Improving a minibinder against an Rha family transcriptional regulator

The target is an Rha family transcriptional regulator from Enterobacterales, or possibly one domain of it. Its site is a largely helical surface with adjoining loops, made of both hydrophobic and charged residues.

Target sequence: MKHLIKIANGQPVVSSKVVADEFGREHKNLMQNLRSLIDSGHLGELDFKPSSYTDRQNKNQPCYELTERGFLIAMPFIGGDKARDGQVRLVDSFIAYREKAKREAAIQAERDLARVEYRPMTNAIKISKEEPETGIQLQCA

Starting minibinder, 66 residues: MSRWLRLLRRYLRELREFMGPGEFRRYLKSLYRYLMKRTDDPEEREELRRLFEEAFREVEEEERRQ

Computed backbone of the complex, before any changes:
């Protein structure tokens, strides 16, 4: 499985270009689907972030970075039989990152209690919001 | 029920957590119409119908409690 999900501003996102490639869809057509969902009000400002990529002609082209919520909202509208495996893989990737982040943050909170008698409420708030790729597991104190 | 439909049911429940009930209802209407137009298999169509009826019922109950 490729690294399909990246972290932006502390949360996992997937590029519409990655989604199109993974689903075997033309990116231009996927962008039309996403714009339709935006125009209908199903995708809000917190569900996507405008971005860009460089095409084969070395020109910048628009794309979107989708949050987990944005991708879940859009996912069923992109489908077709060939796209369904891609849907499963991307959704599982988001879930895996979320579960990993919860586990790592819980371990860090327990370490903070065991080593330094610190106020765990600050860490507990971070645990509920933090990304799985921060590498908290790798920073044992 | 197909693996994809089980995944869809799970993720509709998660989407309800992200949305308010009015927003979720509009989303459900749009998605149901879209999926039924593209689904030919009678068993999948029946499973989709049941899945969306459950989802509509849950959101109606949530709106009444508010």
């Amino acid at each position: 499985m490729k690294h399909l999900i990246k972290i932006a501003n502390g949360q996992p996102v997937v590029s519409s270009k990655v989604v199109a490639d993974e689903f075997g869809r033309e990116h231009k057509n996927l962008m039309q689907n996403l714009r339709s969902l935006i125009d209908s009000g199903h995708l809000g400002e917190l569900d996507f972030k405008p971005s860009s990529y460089t095409d084969r002609q070395n020109k910048n082209q628009p794309c979107y970075e989708l949050t987990e919520r944005g991708f879940l909202i859009a996912m069923p509208f992109i489908g077709g039989d060939k796209a369904r495996d891609g849907q499963v893989r991307l959704v599982d990737s988001f879930i895996a990152y979320r579960e990993k982040a919860k586990r790592e943050a819980a371990i860090q909170a327990e370490r903070d209690l065991a080593r330094v008698e610190y106020r765990p409420m600050t860490n507990a708030i971070k645990i509920s919001k933090e990304e799985p790729e921060t590498g908290i597991q790798l920073q044992c104190a | 029920m197909s693996r994809w439909l089980r995944l869809l049911r799970r993720y509709l429940r998660e989407l309800r957590e992200f949305m308010g009930p009015g927003e979720f209802r509009r989303y459900l209407k749009s998605l149901y119409r879209y999926l039924m137009k593209r689904t030919d298999d009678p068993e999948e169509r029946e499973e989709l119908r049941r899945l969306f009826e459950e989802a509509f019922r849950e959101v109606e109950e949530e709106e009444r409690r508010q």

All structures and binding effects here come from computation, not from experiment. Each candidate carries one or two edits to the binder and is compared with the reference, the best design so far.

The first candidate changes arginine 26 to lysine and tyrosine 27 to isoleucine, both in helix 2. The starting design cannot be placed reliably on the target, so their contacts are unknown. The result is a predicted loss. Placement remains uncertain, leaving no structural explanation.

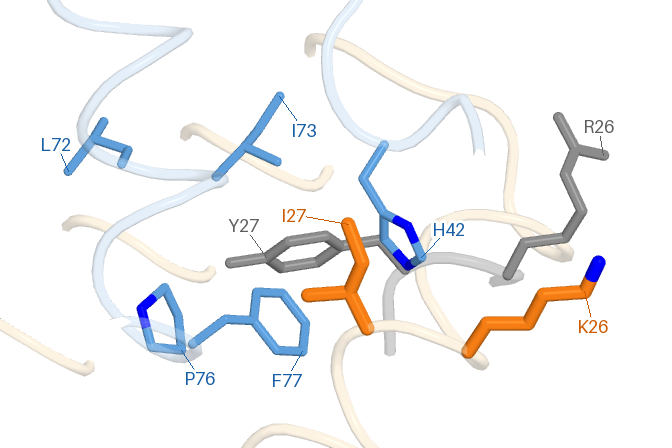
Arginine 26 to lysine and tyrosine 27 to isoleucine, with old side chains gray, new ones orange, and target His42, Ile73 and Phe77 blue. Throughout, dashed lines are the polar contacts of just the one model drawn; only those that persist from model to model count as bonds in the text.

Arginine 38 to lysine edits another helix 2 residue with unknown contacts. By the model, binding is about as likely as before. The charge is conserved, the binder still has no settled position, and the start remains the reference.

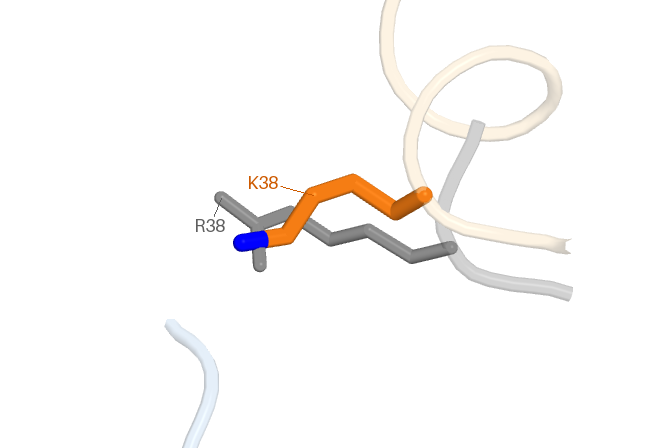
Arginine 38 to lysine, with no target residue near enough to draw.

Next come tyrosine 11 to aspartate in helix 1 and leucine 35 to glutamine in helix 2, again without reliable prior contacts. This candidate is more likely to bind, by the model, and becomes the reference. Asp11 rests against target Met75, while Gln35 hydrogen-bonds to the backbone of target Pro76. A leucine side chain cannot make that bond, which may help, but neither edit is tested alone.

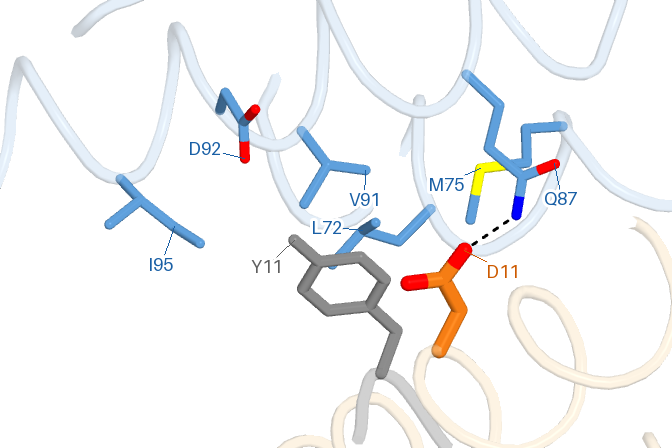
Tyrosine 11 to aspartate, with target Leu72, Met75 and Val91.

Aspartate 11 to isoleucine replaces the residue lying against target Met75. A large predicted gain follows, and the edit is kept. Ile11 nestles among target Leu72, Met75, Pro76 and Val91, a nonpolar patch that probably suits a branched hydrocarbon much better than a charge. Elsewhere on helix 1, Leu7 now meets target Met75, and Arg3 and Arg10 form salt bridges with target Asp85 and Asp92, respectively.

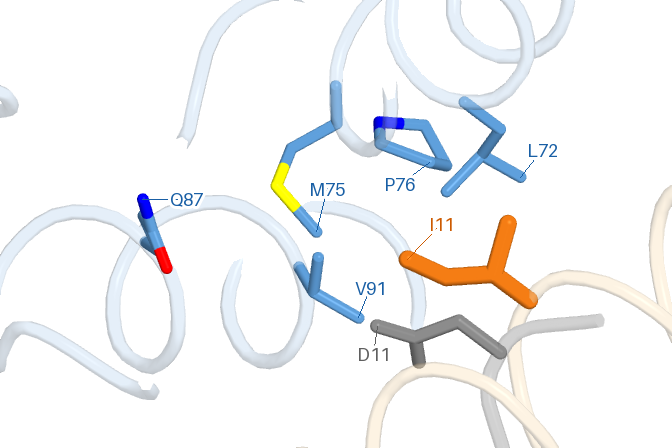
Aspartate 11 to isoleucine, with target Leu72, Met75, Pro76 and Val91.

Arginine 26 to histidine alters a side chain that only grazes target His42. Predicted binding is essentially unchanged, so the reference stands. His26 makes the same glancing contact, suggesting a peripheral position.

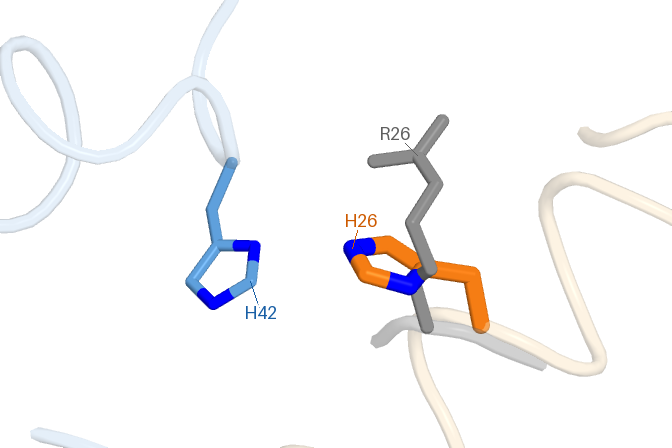
Arginine 26 to histidine, with target His42.

Another candidate pairs arginine 3 to glutamate with tyrosine 27 to histidine. Arg3 touches target Ala83 and Val88 besides bridging to Asp85. Tyr27 lies against target His42, Ile73 and Phe77 and hydrogen-bonds to the Ile73 backbone. The model finds this candidate less likely to bind. Glu3 has no stable partner, and His27 keeps only the packing with target Ile73 and Phe77. The lost salt bridge may contribute, though the two effects cannot be separated.

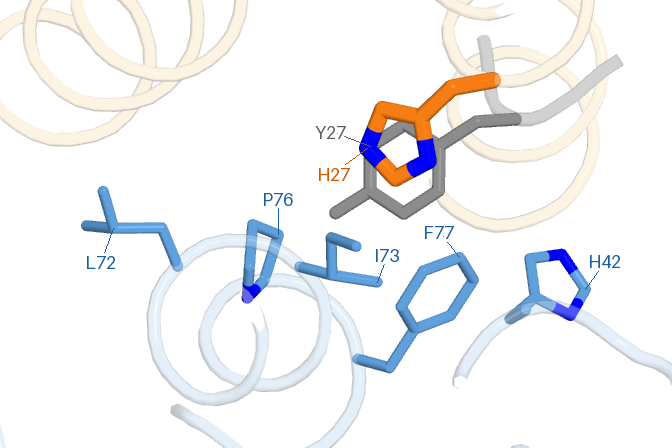
Tyrosine 27 to histidine, with target His42, Ile73 and Phe77.

Phenylalanine 18 to asparagine comes with tyrosine 27 to lysine. Phe18, in helix 1, leans on target Glu68 and Arg69, while Tyr27 spans target His42, Ile73 and Phe77. The predicted loss is large. Asn18 makes only a backbone hydrogen bond with target Arg69, Lys27 gives up target Phe77 and the bond to Ile73, and binder Ser30 separates from target His42. Removing two aromatic rings probably costs too much packing.

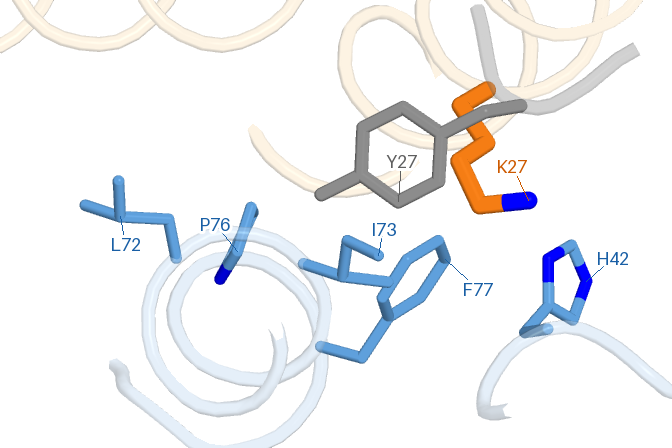
Tyrosine 27 to lysine, with target His42, Ile73 and Phe77.

Leucine 8 to aspartate changes a helix 1 contact with target Pro76, and the accompanying glutamate 23 to aspartate changes a helix 2 salt bridge to target Arg69. Binding becomes far less likely, by the model. Neither aspartate holds a contact, and the binder shifts, losing its bridge to target Asp85 and packing against target Val91. Aspartate is plausibly too polar at position 8 and too short at 23.

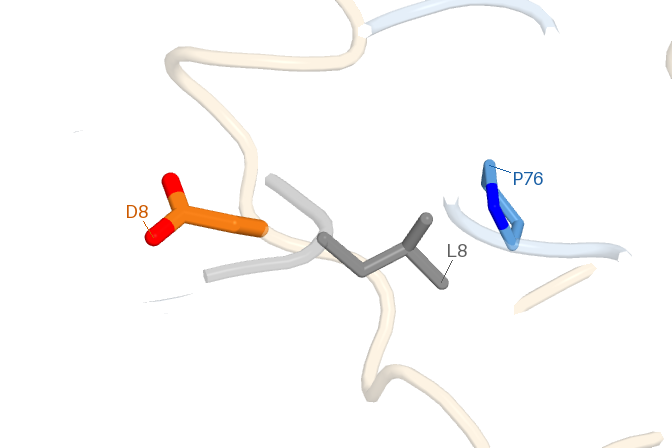
Leucine 8 to aspartate, with target Pro76.

The next pair is isoleucine 11 to methionine and tyrosine 34 to histidine. Ile11 occupies the nonpolar patch, while Tyr34, in helix 2, touches target Phe77 and hydrogen-bonds to its backbone. Together they bring a large predicted loss. Met11 no longer meets target Pro76, but His34 retains both interactions. Side-chain shape may matter, although these small contact changes do not explain so large an effect.

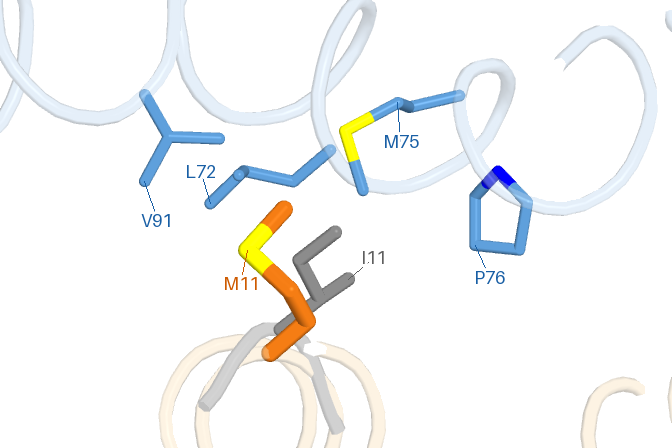
Isoleucine 11 to methionine, with target Leu72, Met75, Pro76 and Val91.

Glutamate 14 to tyrosine replaces the helix 1 residue that forms a salt bridge with target Arg98. By the model, this design is less likely to bind. Tyr14 lies against target Leu72 and Arg98, but that packing apparently does not compensate for the missing charge pair.

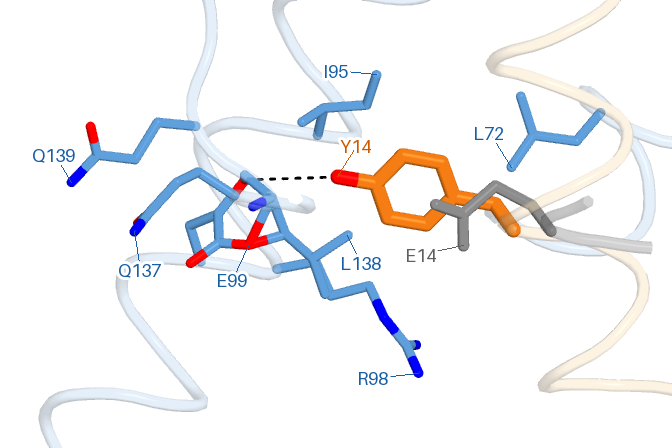
Glutamate 14 to tyrosine, with target Leu72, Ile95 and Arg98.

Glutamate 23 to arginine and tyrosine 27 to isoleucine revisit the partner of target Arg69 and the ring beside target His42, Ile73 and Phe77. The outcome is a large predicted loss. Arg23 bridges to target Asp47 and bonds to the backbone of target His42, but sits close to the positive Arg69. Ile27 touches only target Ile73. Contacts also rearrange elsewhere, with binder Glu44 gaining a bridge to target Arg84 and binder Arg3 losing its own. Repulsion and reduced packing may outweigh the additions.

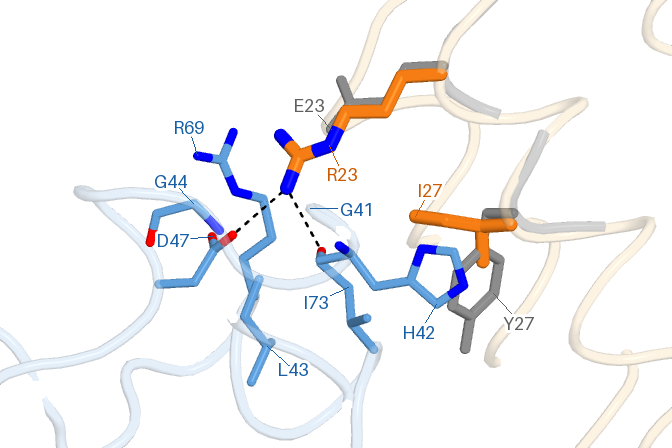
Glutamate 23 to arginine and tyrosine 27 to isoleucine, with target His42, Asp47, Arg69 and Ile73.

Tryptophan 4 to glutamate is combined with glutamate 23 to tyrosine. Trp4, in helix 1, covers target Met75, Lys82 and Ala83, and Glu23 pairs with target Arg69. The model rates binding as less likely. Glu4 forms a salt bridge with target Arg84, while Tyr23 finds no lasting contact. The new bridge seems insufficient to replace both the ring and the old bridge.

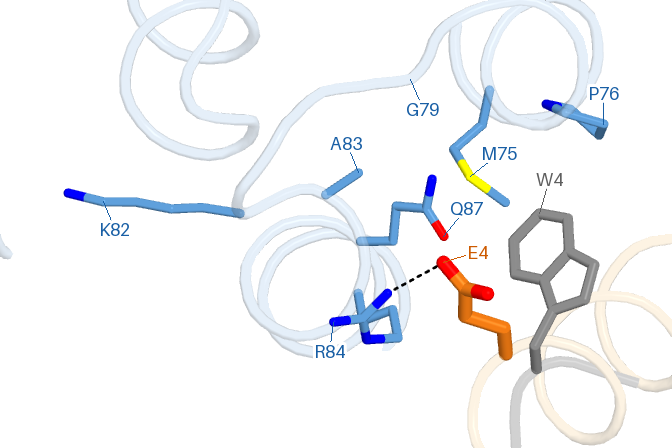
Tryptophan 4 to glutamate, with target Met75, Lys82, Ala83 and Arg84.

Starting from those same contacts, another candidate changes tryptophan 4 to glycine and glutamate 23 to tryptophan. This time the predicted loss is large. Gly4 merely brushes target Arg84, Trp23 rests on target His42, and the binder moves, breaking the bridge to target Asp85. Besides removing packing, glycine may loosen helix 1.

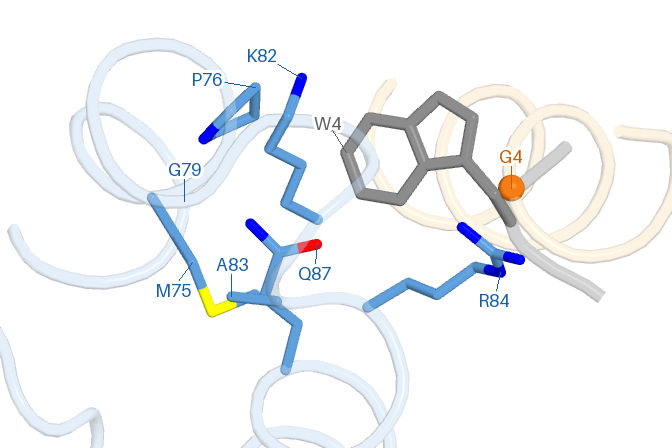
Tryptophan 4 to glycine, with target Met75, Lys82, Ala83 and Arg84.

Arginine 26 to leucine edits the residue skimming target His42, alongside glutamate 44 to asparagine in helix 3, where there is no consistent target contact. The candidate is much less likely to bind, by the model. Neither position changes its contacts, so there is no local explanation. Elsewhere some contacts appear, but the bridges to target Asp85 and Asp92 vanish, suggesting an indirect effect on how the binder sits.

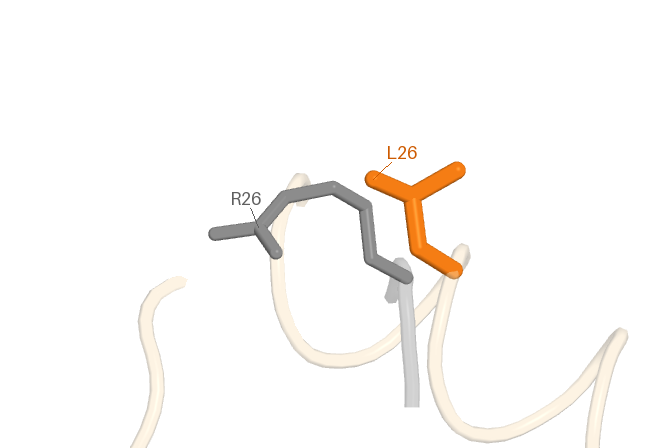
Arginine 26 to leucine, with no target residue near enough to draw.

Tyrosine 27 to histidine now accompanies leucine 31 to valine. Tyr27 contacts target His42, Ile73 and Phe77, and Leu31, one turn along helix 2, contacts target Pro76 and Phe77. The pair gives a predicted gain and becomes the reference. His27 keeps target Ile73 and Phe77, Val31 keeps both partners, and binder Phe18 adds a backbone hydrogen bond with target Arg69. The smaller side chains may let the helices settle better, but neither earns the credit alone.

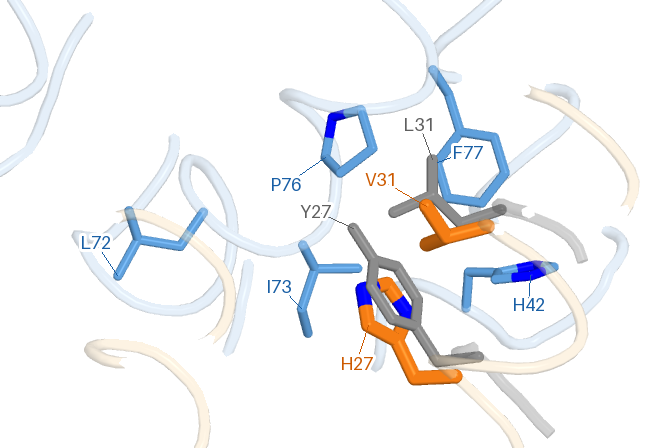
Tyrosine 27 to histidine and leucine 31 to valine, with target Ile73, Pro76 and Phe77.

Arginine 3 to glutamate is then joined by tryptophan 4 to aspartate. In this reference, Arg3 touches target Ala83 and bridges to Asp85, and Trp4 covers target Met75, Pro76, Gly79 and Gly80. The model sees no real change, and the edits are not kept. Both acids form salt bridges with target Arg84. These may offset lost packing and the nearness of binder Asp4 to the like-charged target Asp81.

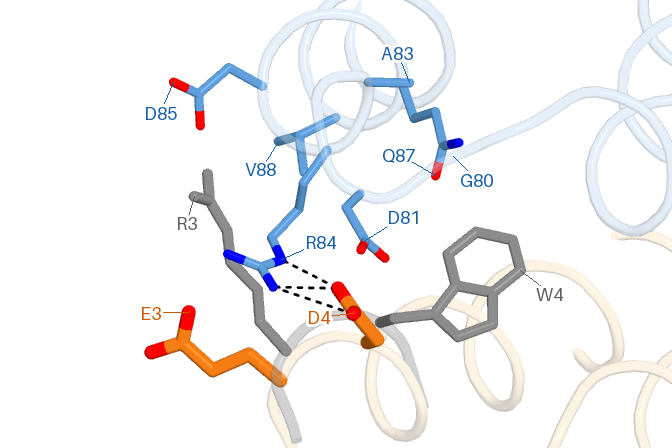
Arginine 3 to glutamate and tryptophan 4 to aspartate, with target Asp81, Arg84 and Asp85.

Arginine 16 to serine, at a helix 1 position with no regular target partner, is paired with histidine 27 to tyrosine, beside target Ile73 and Phe77. A large predicted loss results. Tyr27 regains target His42 and the backbone bond to Ile73, but binder Trp4 leaves target Met75 and Pro76, and the bridge to target Asp85 breaks. Tyrosine may fit less well alongside Val31, or serine may destabilize helix 1.

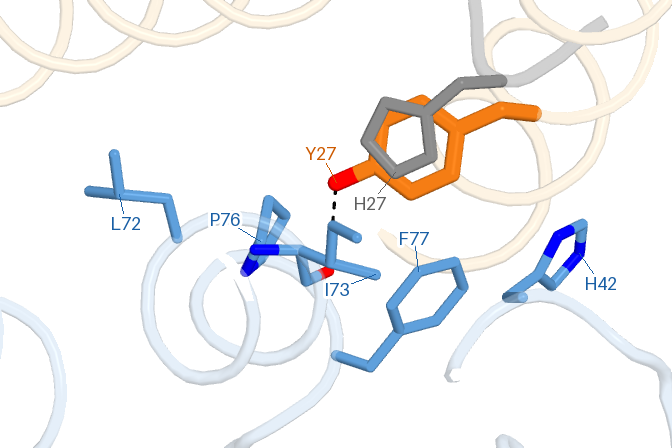
Histidine 27 to tyrosine, with target His42, Ile73 and Phe77.

The best design overall carries tyrosine 11 to isoleucine, tyrosine 27 to histidine, leucine 31 to valine and leucine 35 to glutamine. By the model, it is far more likely to bind than the start, and its interface is confidently predicted.

Final sequence: MSRWLRLLRRILRELREFMGPGEFRRHLKSVYRYQMKRTDDPEEREELRRLFEEAFREVEEEERRQ

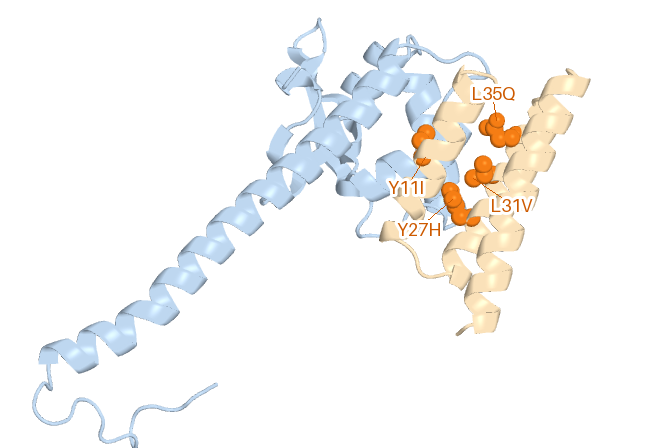
The final complex, with the target pale blue, the binder pale orange, and side chains that differ from the start as orange spheres.

The predictions favor a hydrophobic center on helix 1. The clearest evidence is for isoleucine at position 11, facing target Leu72, Met75 and Val91, with binder Leu7, Leu8, Leu15 and Phe18 extending the nonpolar face. On helix 2, they favor histidine at 27 together with a compact valine at 31, over target Ile73, Pro76 and Phe77, while binder Tyr34 and Gln35 supply hydrogen bonds to the target backbone.

Around this center, the predictions favor matched charges: glutamates at 14 and 23 for target Arg98 and Arg69, and arginines at 3 and 10 for target Asp85 and Asp92. Acids at both 3 and 4, facing target Arg84, are a comparable alternative to binder Arg3 and Trp4. Although much of the evidence comes from paired edits, the predictions argue against putting charge into the nonpolar center, removing the rings at 18 and 27, or trading the glutamate salt bridges for aromatic bulk.